Student: What is the target, and how does the starting design sit on it?

The target sequence: SLVCVVEEPKDVQAVERTREFRGRYHVLGGALDPLSGIGPEQLRIRELLNRIGERVEGVDVAEVIIATDPNTEGEATATYLVRMLRDIPGLTVTRIASGLP

The starting nanobody: EVQLLESGGGEVQPGGSLRLSCAASGFTSRSIATSWYRQAPGKQREWVSTIFLGGSTTYAESVKGRFTISRDNAKNTLYLQMSSLRAEDTAVYYCATILFGEIDGVLQPPETYWGQGTLVTVKP

Tutor: The target is the Toprim domain of the recombination protein RecR from Mycolicibacterium smegmatis. Every structure and effect here comes from computational prediction, not measurement. Residues are numbered sequentially along each chain, not by an antibody scheme.

The binder's framework residues Tyr37 and Trp47 rest on target Pro89. In CDR2, Phe52 lies between the target loops carrying Gly53 and Gly90, and Ser56 hydrogen-bonds to Gly53. CDR1's Ile32 touches target Leu49 and Ile52. CDR3 covers the target helices at Leu49 and Met84, and its Glu102 forms a salt bridge with target Arg46.

Student: In the first trial, would isoleucine in place of Gln108 in CDR3 bind better or worse than the start?

Tutor: Worse, by prediction. Either side chain only grazes target Met84. Nearby, binder Phe100 leaves Met84 and binder Gly105 loses its hydrogen bond to target Arg46, so the branched residue may disturb the loop.

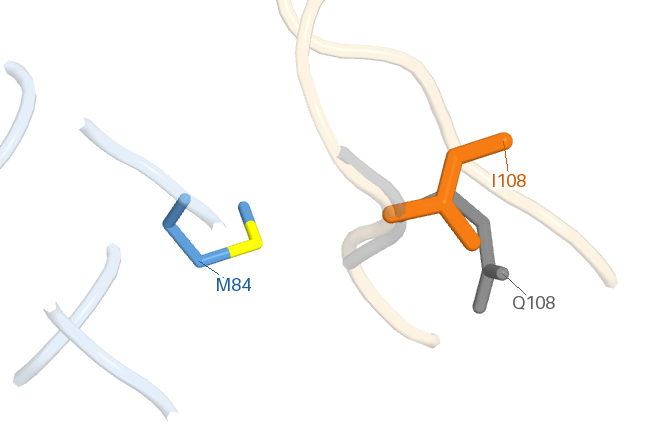
Isoleucine in place of Gln108 near target Met84, with the old side chain gray, the new one orange and the target's residues blue. Dashes in these pictures mark polar contacts in a single prediction; the text follows the consensus of the predictions, so the two can differ.

Student: Does leucine in place of Ile32 in CDR1 do anything to binding?

Tutor: Yes, it is predicted to weaken it. The side chain trades target Leu49 and Ile52 for Ile88, and binder Ser56 loses its bonds to target Gly53, though neighboring glycines gain some. Both residues are hydrophobic, so shape probably matters.

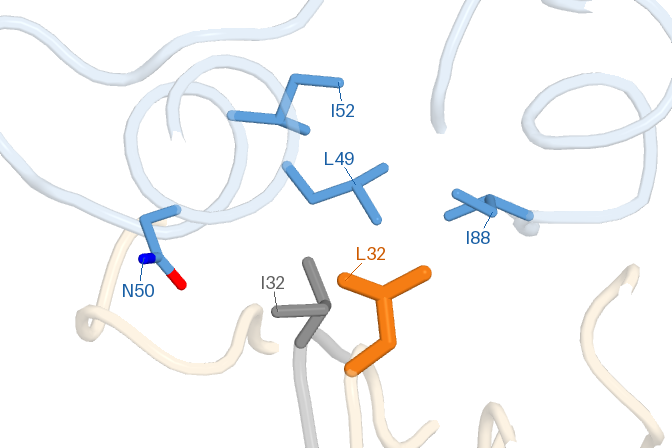
Leucine in place of Ile32, with target Leu49, Asn50, Ile52 and Ile88.

Student: How does glutamate in place of Ala33 in CDR1 rank against the start?

Tutor: Far below it in predicted binding. Alanine lightly touches target Ile88, while the variant cannot be placed reliably. A larger, charged group plausibly fits badly beside that hydrophobic residue.

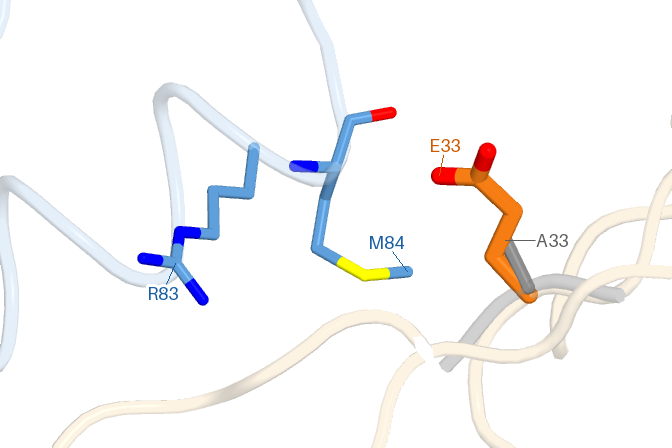
Glutamate in place of Ala33, with the old binder laid onto the new pose, and target Arg83 and Met84.

Student: Does leucine in place of Phe52 in CDR2 make the binder stick better?

Tutor: No, modelled binding is slightly worse. Leucine keeps target Ile52 and Gly53 but gives up the ring's contacts with Ala62, Ile88, Gly90 and Leu91. New backbone bonds from CDR2 may partly compensate.

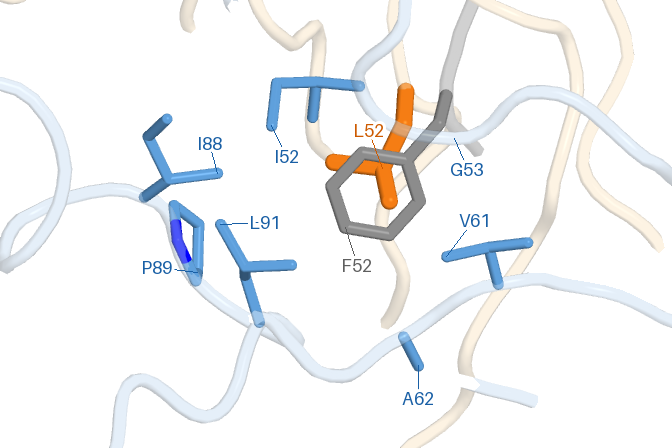
Leucine in place of Phe52, with target Ile52, Gly53, Ala62, Ile88 and Leu91.

Student: Will the target be bound less tightly with lysine in place of Leu53 in CDR2?

Tutor: No, slightly more tightly in the prediction, making this the best design so far. Leucine has no lasting contact, whereas lysine brushes target Asn50, and binder Thr57 gains a bond to target Asp60. A polar side chain may suit this polar edge.

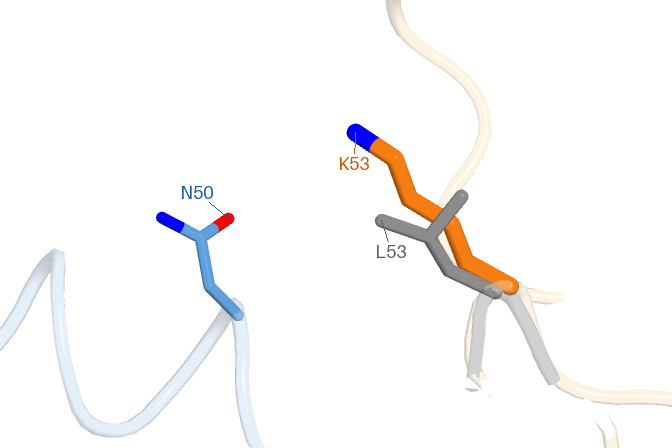
Lysine in place of Leu53, with target Asn50.

Student: With Lys53 kept, would tyrosine in place of Gly54 in CDR2 bind better or worse?

Tutor: Neither; it is predicted to bind about the same, so glycine stays. Tyrosine preserves the backbone bond to target Arg55 and lies against Asn50 and Glu54. Contacts lost at target Gly90 and Ile88 may offset that gain.

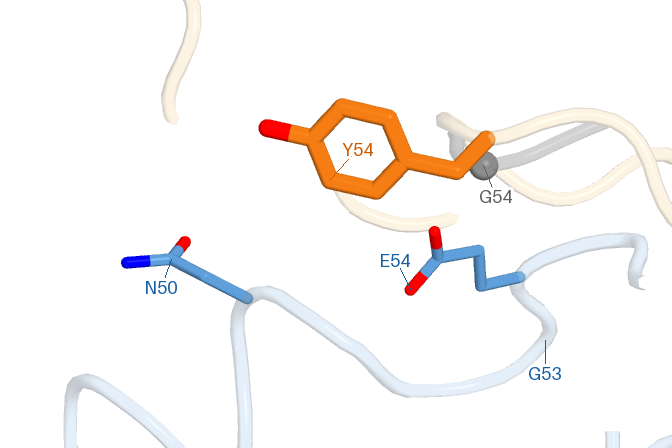
Tyrosine in place of Gly54, with target Asn50, Gly53 and Glu54.

Student: Does leucine in place of Phe52 do anything when Lys53 is present?

Tutor: Yes, it strengthens predicted binding and is carried forward. Leucine touches only target Ile52, Gly53 and Ala62, but binder Lys53 now settles against target Asn50, and binder Gly54 switches its backbone bond from target Arg55 to Ile52. The smaller residue may let the loop seat in a way that suits lysine. With Leu53 this mutation is slightly harmful, so its value depends on its neighbor.

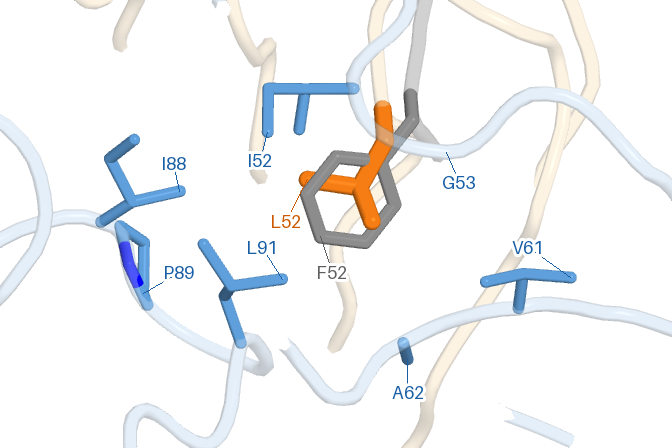
Leucine in place of Phe52, with target Ile52, Gly53, Ala62, Ile88 and Leu91.

Student: Where does histidine in place of Ser56 in CDR2 rank against the best design so far?

Tutor: Below it in computed binding. Serine hydrogen-bonds to the backbone of target Gly53 and Val61. Histidine reaches further, adding target Ser1 and Ala62, but loses the side-chain bond to Gly53, and binder Leu52 comes off Ala62. The ring may crowd this spot.

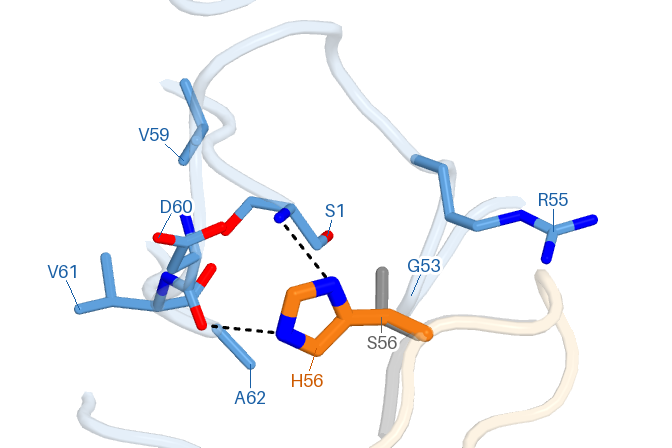
Histidine in place of Ser56, with target Ser1, Gly53, Asp60, Val61 and Ala62.

Student: Does tyrosine in place of Leu52 improve the binder's grip?

Tutor: No, predicted binding is probably worse. Tyrosine adds contacts with target Ile88 and Leu91 and bonds to that loop's backbone, while binder Thr50 and Thr58 lose their packing there. Its bulk may displace those neighbors.

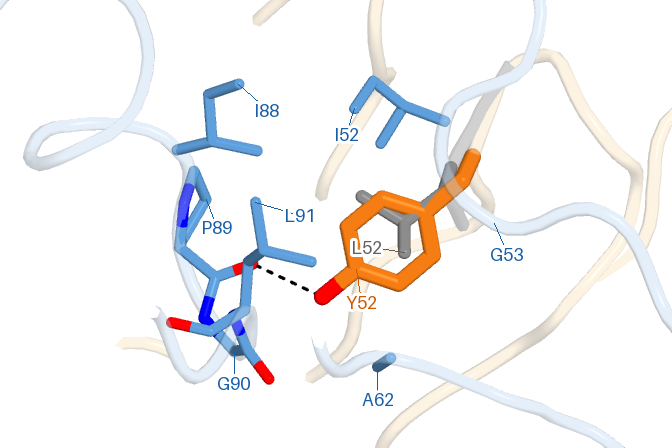
Tyrosine in place of Leu52, with target Ile88, Pro89, Gly90 and Leu91.

Student: Is the target held less tightly with glycine in place of Gln108?

Tutor: No, about equally tightly as modelled, and glutamine stays. Both merely skim target Met84. The glutamine side chain thus seems dispensable, suggesting that isoleucine's penalty comes from what it introduces.

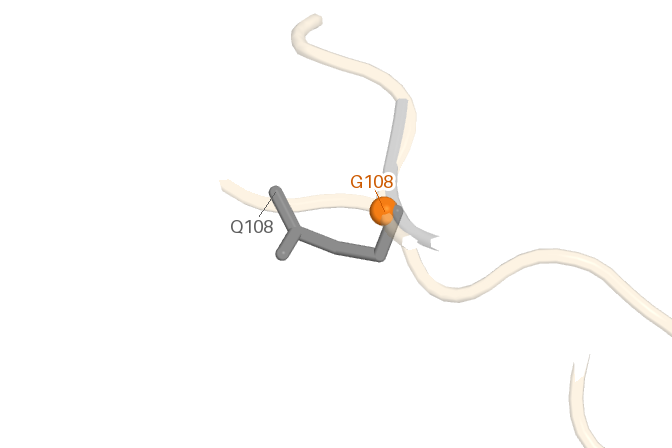
Glycine in place of Gln108, with no target residue close enough to draw.

Student: Would methionine in place of Ser56 bind better or worse?

Tutor: It is expected to bind worse. Like histidine, it touches more of the target but lacks serine's side-chain bond to target Gly53. Binder Tyr37 and Trp47 also leave target Pro89. Both replacements suggest that a small hydroxyl fits better than bulk.

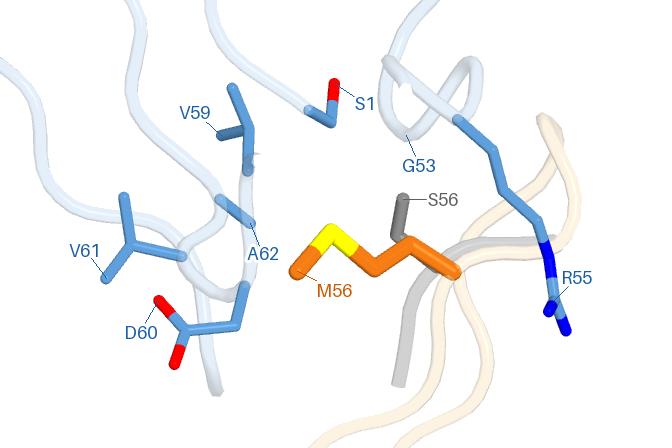
Methionine in place of Ser56, with target Ser1, Gly53, Asp60, Val61 and Ala62.

Student: Does histidine in place of Gly54 affect binding?

Tutor: Yes, it greatly weakens predicted binding. Glycine pairs its backbone with target Ile52, and the variant has no dependable placement. Size alone cannot explain this, since tyrosine is tolerated alongside Phe52. Perhaps the loop as seated with Leu52 relies more on glycine's flexibility.

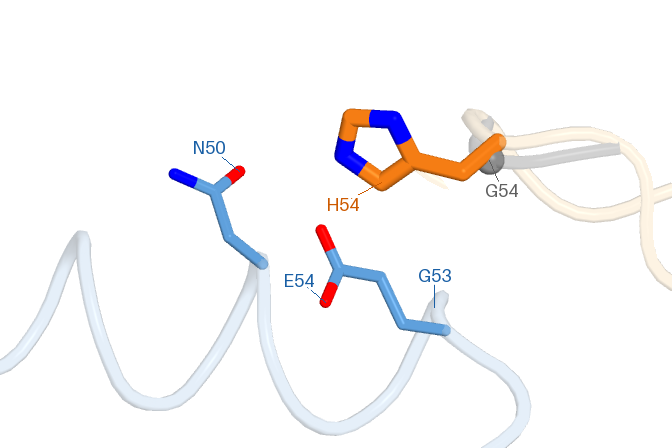
Histidine in place of Gly54, with the old binder laid onto the new pose, and target Asn50, Gly53 and Glu54.

Student: How should lysine in place of Val106 in CDR3 be ranked?

Tutor: Slightly above the best design so far in predicted binding, so it is kept. Both residues lean on target Glu41, and no contacts change. Attraction between opposite charges is a plausible reason, although no salt bridge appears.

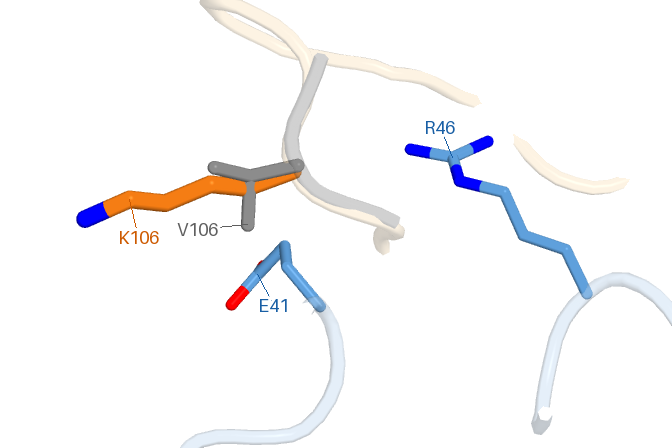
Lysine in place of Val106, with target Glu41 and Arg46.

Student: On this design, does leucine in place of Ile32 make the binder stick better?

Tutor: No, computed binding is worse again. Isoleucine here touches target Ile88, and leucine adds Leu49 and Ile52, but binder Tyr37 and Trp47 lose their hold on target Pro89. The local gain may come at the framework's expense.

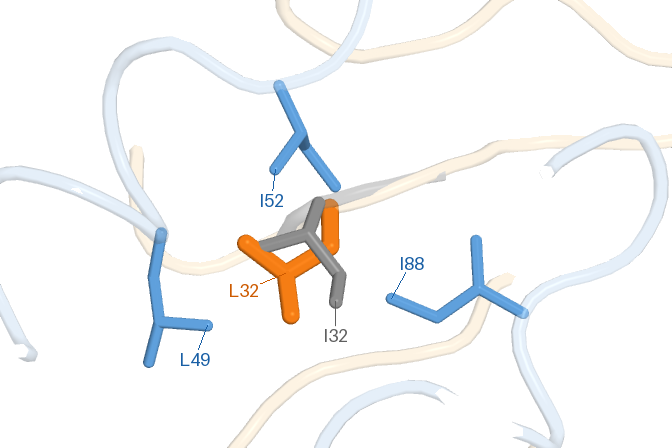
Leucine in place of Ile32, with target Leu49, Ile52 and Ile88.

Student: Will binding be looser with serine in place of Thr34 in CDR1?

Tutor: Yes, it is predicted to be looser. Neither residue keeps contact with the target, yet binder Tyr37 slips off target Pro89 and binder Leu52 off target Ala62. Threonine's methyl group may help brace the binding face indirectly.

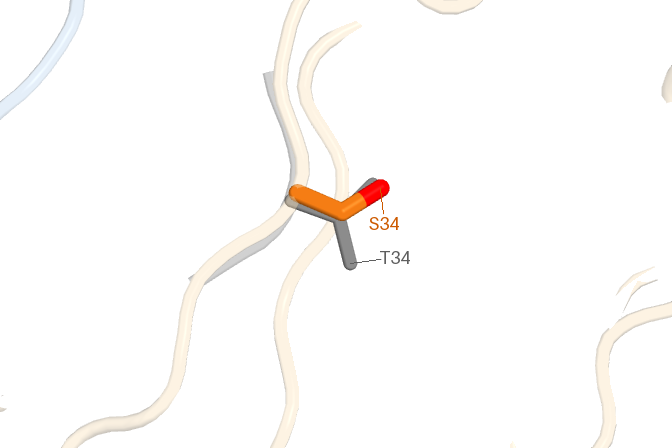
Serine in place of Thr34, with no target residue close enough to draw.

Student: With Lys106 present, would histidine in place of Gly54 bind better or worse?

Tutor: Far worse, by prediction. Once more, a design with glycine bonded to target Ile52 gives way to one with no trustworthy pose, so there are no new contacts to interpret.

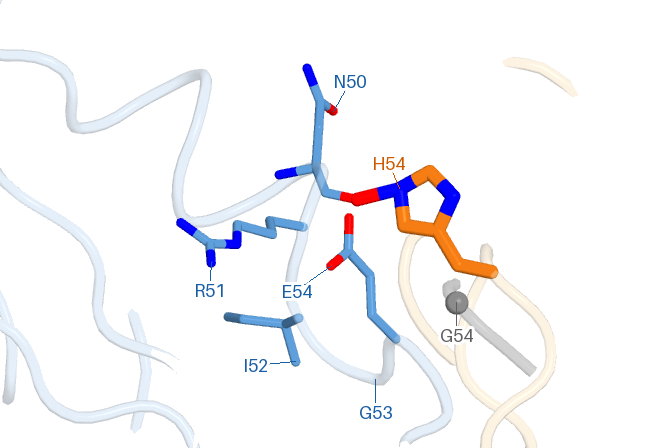
Histidine in place of Gly54, with target Asn50 through Glu54.

Student: Does tyrosine in place of Thr57 in CDR2 change anything?

Tutor: Yes, it weakens modelled binding. Threonine only grazes target Asp60, and tyrosine adds just a light touch on Arg55. Binder Ser56 loses its packing against target Asp60 and its bond to Val61, so the ring may unsettle its neighbor.

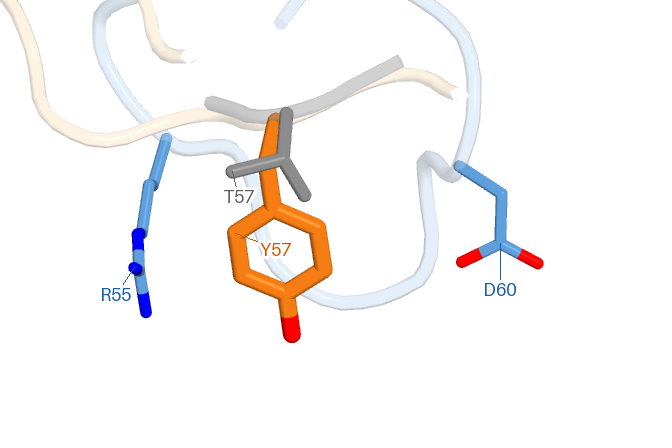
Tyrosine in place of Thr57, with target Arg55 and Asp60.

Student: Which design is best overall?

Tutor: The one with leucine in place of Phe52, lysine in place of Leu53 and lysine in place of Val106. It is predicted to bind far better than the start, with a confidently modelled interface.

Its sequence: EVQLLESGGGEVQPGGSLRLSCAASGFTSRSIATSWYRQAPGKQREWVSTILKGGSTTYAESVKGRFTISRDNAKNTLYLQMSSLRAEDTAVYYCATILFGEIDGKLQPPETYWGQGTLVTVKP

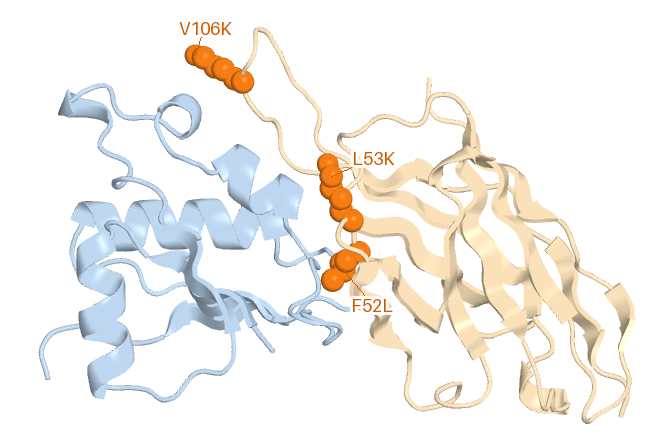
The whole final complex, with the target pale blue, the binder pale orange and the side chains that differ from the start as orange spheres.

Student: What does this target want from a binder?

Tutor: The predictions favor a CDR2 that lies close along the target's Ile52 and Gly53. That means binder Leu52 paired with Lys53, which hydrogen-bonds to target Asn50, along with glycine at 54 and serine's small hydroxyl at 56.

The favored design also surrounds target Pro89 with binder Tyr37, Trp47, Thr50 and Ile98, and covers target Leu49 and Met84 with hydrophobic Phe100 and Leu107, though no trial varies these positions. Charges are complementary, with binder Glu102 at target Arg46 and binder Lys106 at target Glu41.

On the binder, the predictions disfavor bulk at 56 or 57, glutamate at 33, histidine at 54, isoleucine at 108, and probably an aromatic at 52 once Lys53 is present. They also favor keeping Ile32 and Thr34 over even the close relatives leucine and serine.